# Substitutions in a minibinder against TsaE

Target, the tRNA threonylcarbamoyladenosine biosynthesis protein TsaE from Chitinophagia: MEWLYHINEIEKIASELLTQFGHTRVWALEAPMGAGKTTLISAICKNMGVKDQVSSPTFAIMNEYHANDKVIYHMDWYRLKDEAEAQRAGVEMALEEADFCIVEWPEKALALLPSDTQFIKIDIIDTDHRRIYIP

Starting minibinder, 85 residues: SVKTYPYIYLSDEEFELQRKMLKLIRKQARLLEESGGKDGEVRRRLDLARKAFKKFFRFIKDGNKDPEAYREVVSILRKIIKEWG

The site combined a target strand, I61 to Y65, with a mostly helical stretch, Q87 to E97, where hydrophobic M93 lay among glutamates. The binder met it with a short strand, a loop and two helices. Below, residues belong to the binder unless assigned to the target.

All structures and effects on binding were computed, so they are plausible estimates rather than measurements. Each variant was made from the current lead, initially the starting design, and compared with it.

## 1. L10->A, F56->Y, F57->M

Combining L10->A in the loop with F56->Y and F57->M in helix 2 made predicted affinity fall sharply. All three original side chains had rested against target M93, so its hydrophobic cover may have been disrupted. The variant could not be placed reliably on the target, leaving its contacts unknown.

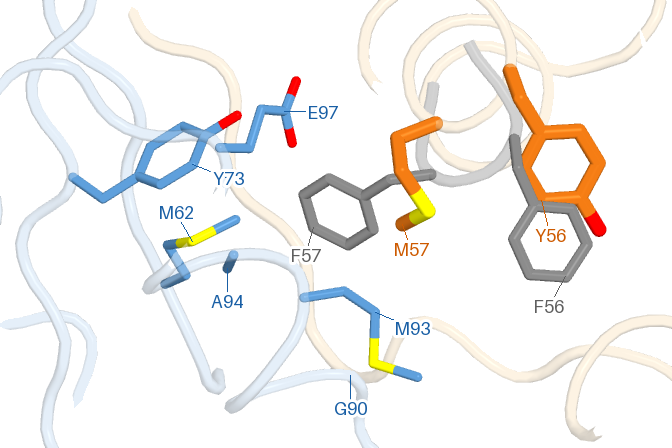
F57->M and F56->Y near target Y73, M93 and E97, with old side chains gray, new ones orange and target residues blue. Each close-up shows one of several predicted models, with close polar atoms joined by dashes; the text follows the consensus of the predictions, so the two can differ.

## 2. V2->F, T4->Y

With V2->F near the N-terminus and T4->Y in the strand, the design ranked about the same, and neither was kept. F2 lay against target D52, N63 and Y65 as valine had, adding a backbone hydrogen bond to that aspartate. Position 4 traded a hydrogen bond to target N63 for packing against target A60. New polar contacts elsewhere brought no evident net benefit.

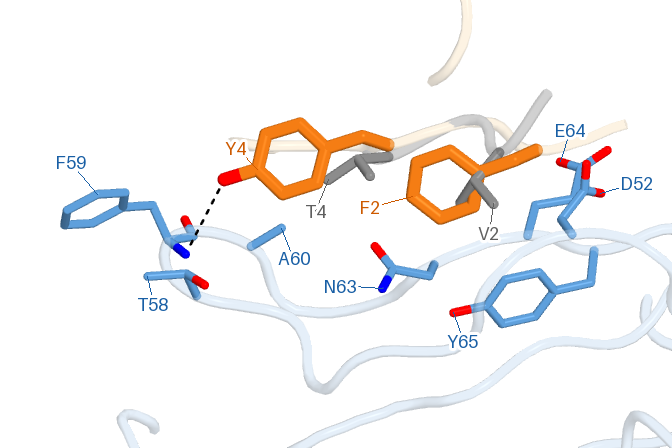
V2->F and T4->Y beside target D52, A60, N63 and Y65.

## 3. S1->V, F57->V

The pair S1->V and F57->V was computed to be strongly unfavorable. Position 1 only grazed target D52 with either residue. V57 still met target M93 and E97 but lost target Y73 and A94, suggesting that valine was too short for this surface. L10 also lost its backbone pairing with target R88.

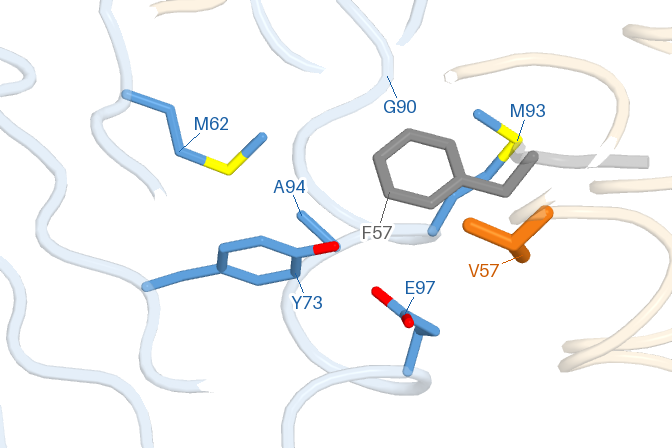
F57->V with target Y73, M93, A94 and E97.

## 4. F57->L, K61->V

A variant carrying F57->L and K61->V, both in helix 2, ranked far lower. Leucine, like valine, failed to reach target Y73 and A94, while V61 gave up a salt bridge to target E64. Hydrophobicity alone may not have sufficed at position 57, although the two substitutions could not be judged separately.

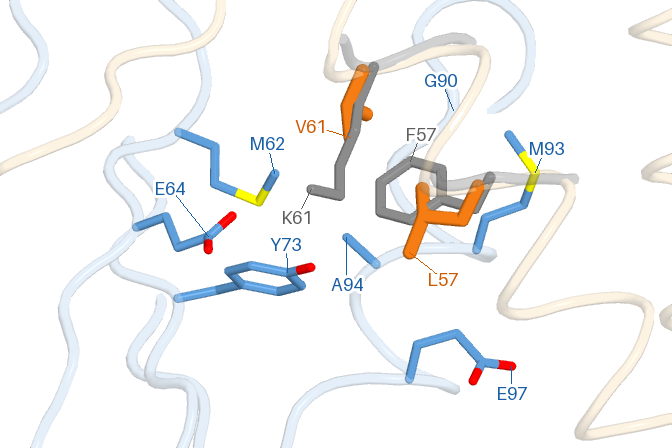
F57->L and K61->V near target E64, Y73, M93 and E97.

## 5. F53->E, F57->L

When F53->E accompanied F57->L, predicted affinity fell steeply. No dependable arrangement of the complex emerged. F53 had packed against target M93 and E96, so glutamate would plausibly have removed nonpolar cover and brought like charges together, on top of losing the ring at position 57.

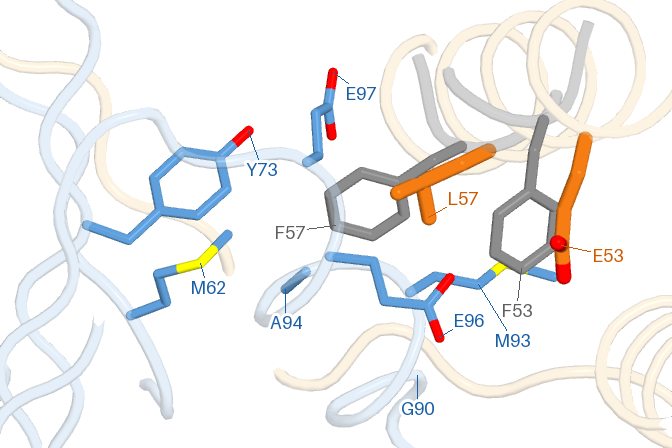
F57->L and F53->E alongside target Y73, M93, E96 and E97.

## 6. Y9->G, K82->R

Y9->G in the loop and K82->R in helix 3 left the ranking essentially unchanged, and the starting design remained the current lead. Glycine only brushed target R88, where tyrosine had packed, and position 82 made no lasting contact in either form. The ring at position 9 therefore seemed dispensable.

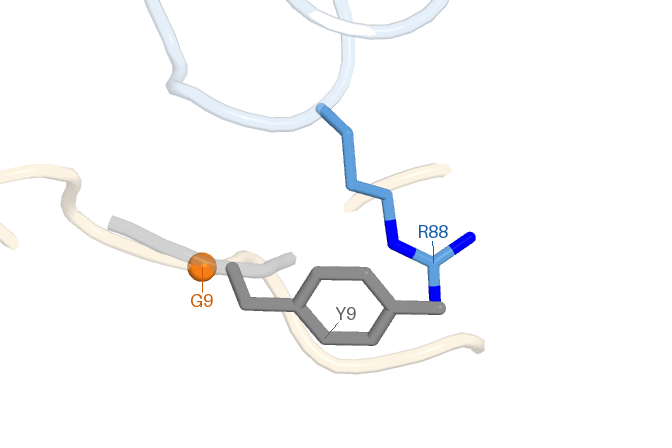
Y9->G next to target R88.

## 7. F53->H, K54->I, F56->Y

Together, the helix 2 substitutions F53->H, K54->I and F56->Y were computed to be highly unfavorable. H53 kept contact with target M93 but lost target E96, while I54 and Y56 retained their predecessors' partners, target E97 and M93 respectively. The more polar rings may have suited the methionine poorly, though the modest contact changes did not fully explain so large a drop.

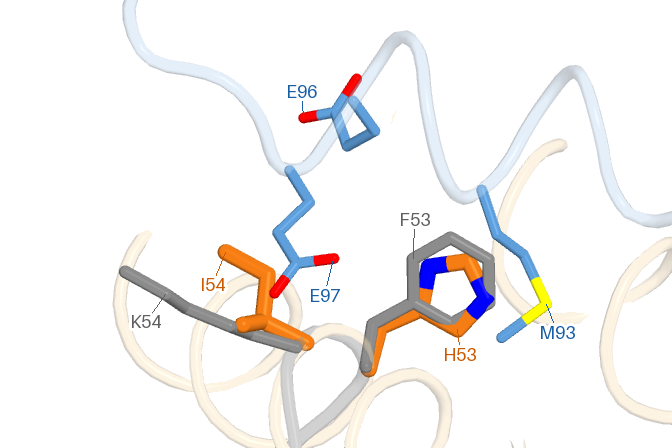
F53->H and K54->I with target M93, E96 and E97.

## 8. Y9->E, F57->W

With Y9->E and F57->W, predicted affinity rose, and this variant became the current lead. W57 kept contact with target M93, A94 and E97 and exchanged target Y73 for G90. A broad indole can cover the backbone that a glycine leaves exposed, which may have helped. E9 still packed against target R88, now with a complementary charge, so either substitution could have contributed.

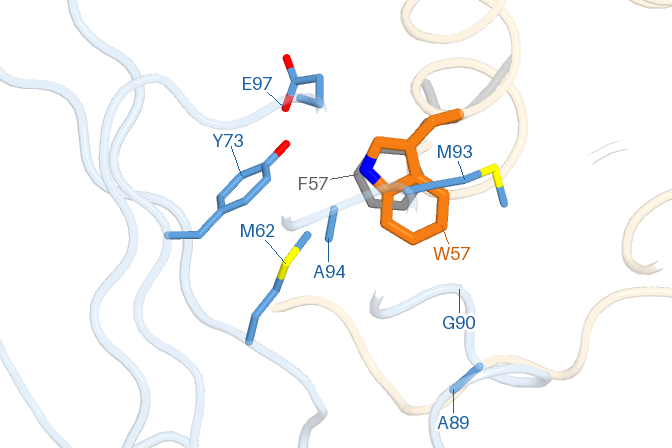
F57->W among target Y73, G90, M93, A94 and E97.

## 9. Y7->F, L10->E

The loop substitutions Y7->F and L10->E ranked far below the current lead. F7 stayed against target I61 and L80, trading target A60 for E85 and A89. Leucine had packed against target R88, G90 and M93 and hydrogen-bonded to the arginine's backbone, whereas E10 merely skimmed that surface. Placing a charge in this nonpolar contact was the likelier cause.

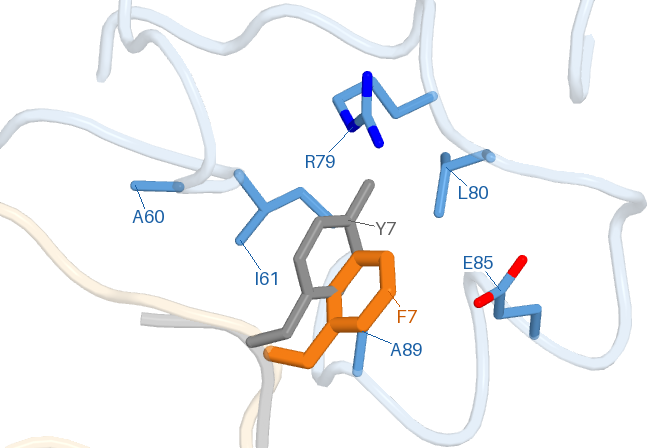
Y7->F near target A60, I61, L80, E85 and A89.

## 10. E14->A, W57->F

Pairing E14->A in helix 1 with the reversion W57->F lowered predicted affinity. Position 14 had no stable target contact before or after, while F57 regained target Y73 and lost target G90. Since E9 was still present, this pointed to a benefit from tryptophan, although an indirect effect of A14 remained possible.

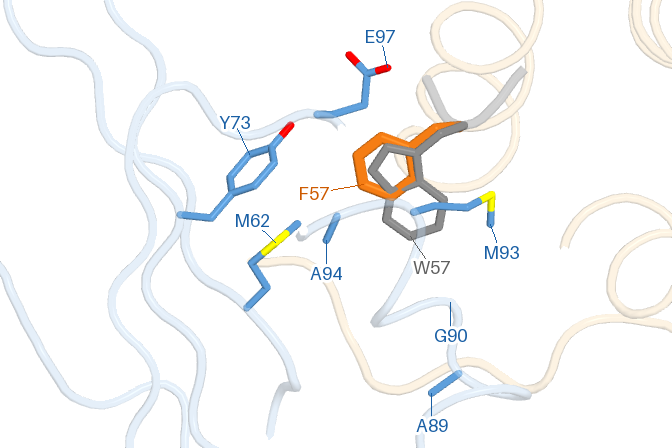
W57->F beside target Y73, G90, M93 and A94.

## 11. I8->D, L10->I

Introducing I8->D and L10->I into the loop was computed to be very unfavorable. D8 lost the packing that isoleucine had made against target A89. I10 preserved the backbone pairing with target R88 but no longer nestled against target R88, G90 and M93. Isoleucine branches closer to the backbone than leucine, so shape may have mattered as well as hydrophobicity.

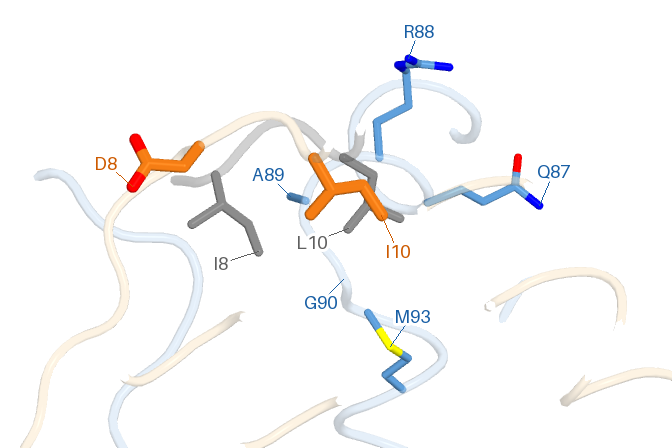
L10->I and I8->D with target R88, A89, G90 and M93.

## 12. Y5->F, L22->I

The variant with Y5->F in the strand and L22->I in helix 1 ranked lower. F5 maintained backbone pairing with target I61 and M62 but, lacking the hydroxyl, lost the hydrogen bond to target E64. I22 still touched target E92, although nearby salt bridges rearranged. Either change could have accounted for the decline.

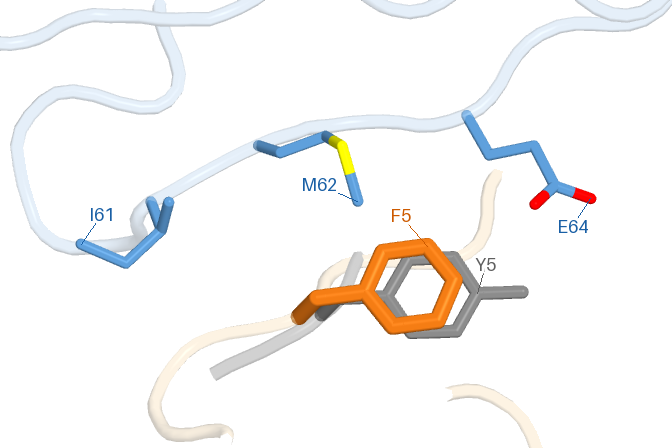
Y5->F alongside target I61, M62 and E64.

## 13. Y7->E, E9->D

After Y7->E and E9->D in the loop, predicted affinity fell. Tyrosine had covered target A60, I61 and L80, a nonpolar patch where glutamate found no lasting partner. The shorter D9 hardly reached target R88, and Y5 lost its backbone bond to target I61. The loop and adjoining strand were probably less well seated.

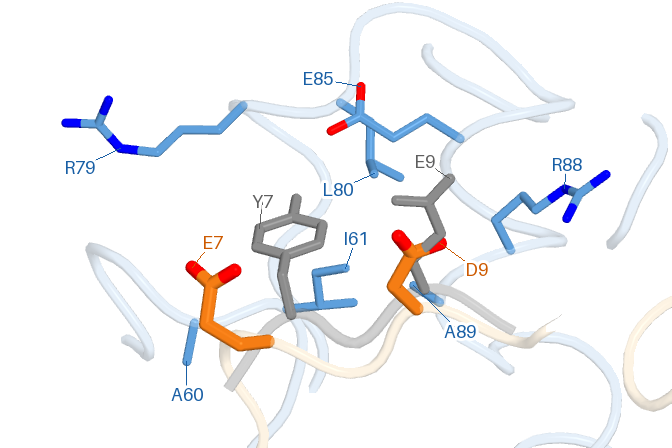
Y7->E and E9->D near target A60, I61, L80 and R88.

## 14. L10->V, R50->T

L10->V in the loop, together with R50->T in helix 2, ranked much lower. The modelled complex was too uncertain for its contacts to be read. Valine may have fallen short of leucine's packing site at target G90 and M93, and threonine could not have replaced the salt bridge from R50 to target E96.

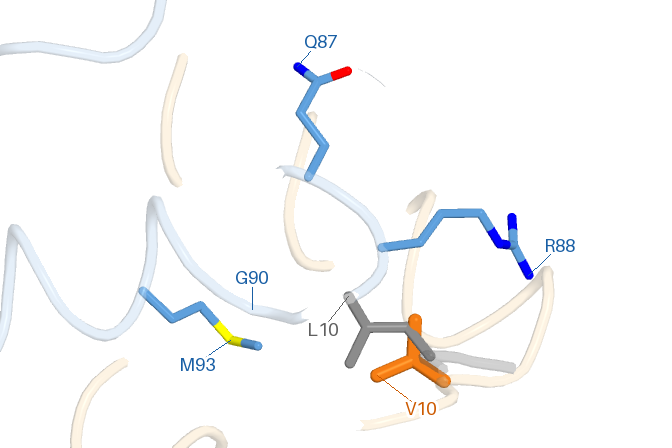
L10->V with target Q87, R88, G90 and M93.

## 15. R19->Q, A52->Y

R19->Q in helix 1 and A52->Y in helix 2 were computed to be favorable as a pair, and both entered the current lead. Q19 lightly touched target Q87 and E92, whereas arginine had held no stable contact. Position 52 engaged the target in neither form. These contacts did not explain the gain.

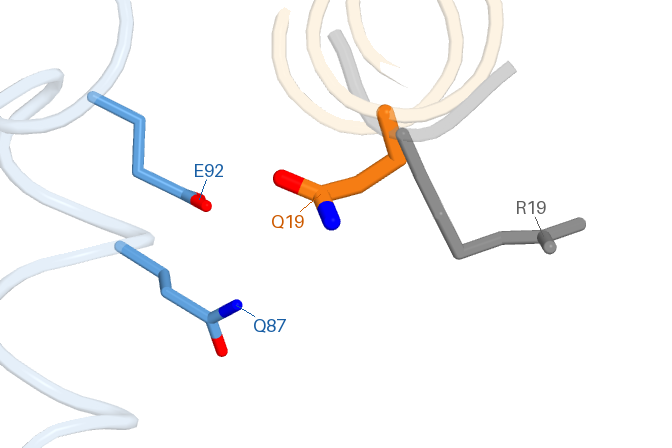
R19->Q beside target Q87 and E92.

## 16. D12->E, F56->L, F59->H

With D12->E in helix 1 and F56->L and F59->H in helix 2, the design ranked higher and became the current lead. E12 lost the salt bridge to target R88, L56 stayed against target M93, and position 59 still had no regular target partner. Elsewhere, Q18 gained a hydrogen bond to target E92 and W57 reached target I61. The smaller leucine may have let the helices settle differently, but no substitution was tested alone.

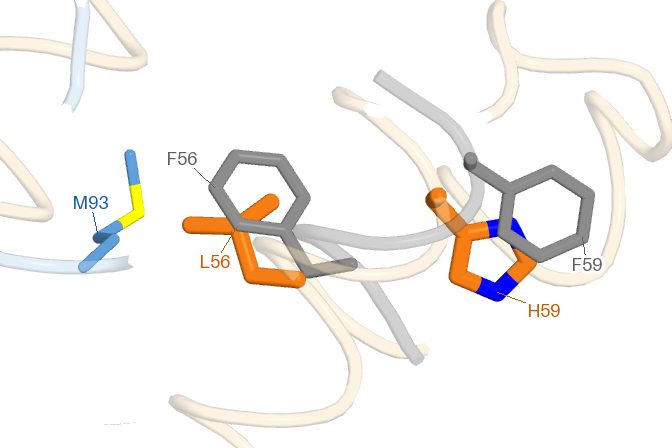
Binder substitutions F56->L and F59->H, shown with target M93.

## 17. Q19->R, W57->F

The reversions Q19->R and W57->F sent predicted affinity far down and were not kept. F57 contacted target M62 and Y73 in place of target I61 and G90. R19 lost glutamine's faint contacts, and neighboring Q18 lost its hydrogen bond to target E92. This again fitted a preference for tryptophan, though position 19 may have shared in the loss.

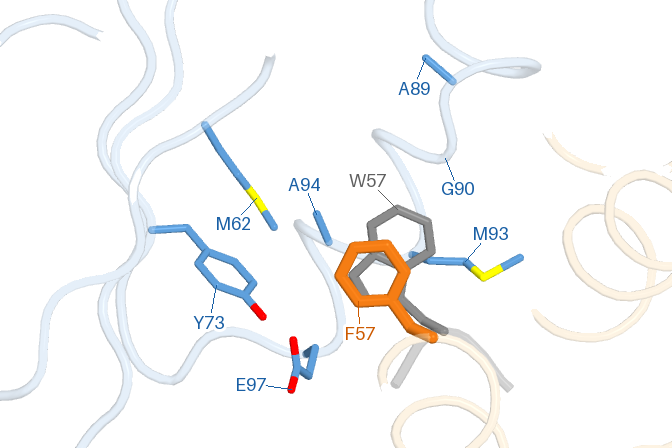
W57->F among target M62, Y73, G90, M93 and E97.

## The final design and what the target favors

Variant 16 was the best overall, ranking far above the start with a confidently predicted interface. It carried Y9->E, D12->E, R19->Q, A52->Y, F56->L, F57->W and F59->H.

Final sequence: SVKTYPYIELSEEEFELQQKMLKLIRKQARLLEESGGKDGEVRRRLDLARKYFKKLWRHIKDGNKDPEAYREVVSILRKIIKEWG

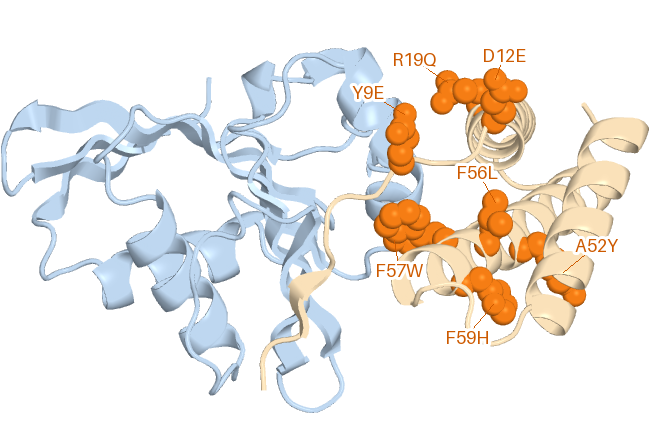
The final complex, with the target pale blue, the binder pale orange and side chains that differ from the start as orange spheres.

Because substitutions always came in groups, preferences at single positions are inferences. The predictions favor a hydrophobic enclosure for target M93, built from binder positions 10, 53, 56, 57 and 60. The clearest preferences are leucine at 10 and a large aromatic at 57, ideally tryptophan. Phenylalanine suits 53, while 56 accepts leucine or phenylalanine.

Around that core, the favored designs pair their strand with target I61 to E64, use tyrosine at 5 to hydrogen-bond to target E64, and place an aromatic ring at 7 against target I61 and L80. Q18, R26, R50, R58 and K61 supply polar or positive partners for target E92, E96 and E97. The ring at 9 and the salt bridge from 12 appear optional.

The predictions argue against small, beta-branched or acidic residues at 10, nonaromatic residues at 57, acidic residues at 7 and 8, and more polar side chains at 53 and 56 facing target M93.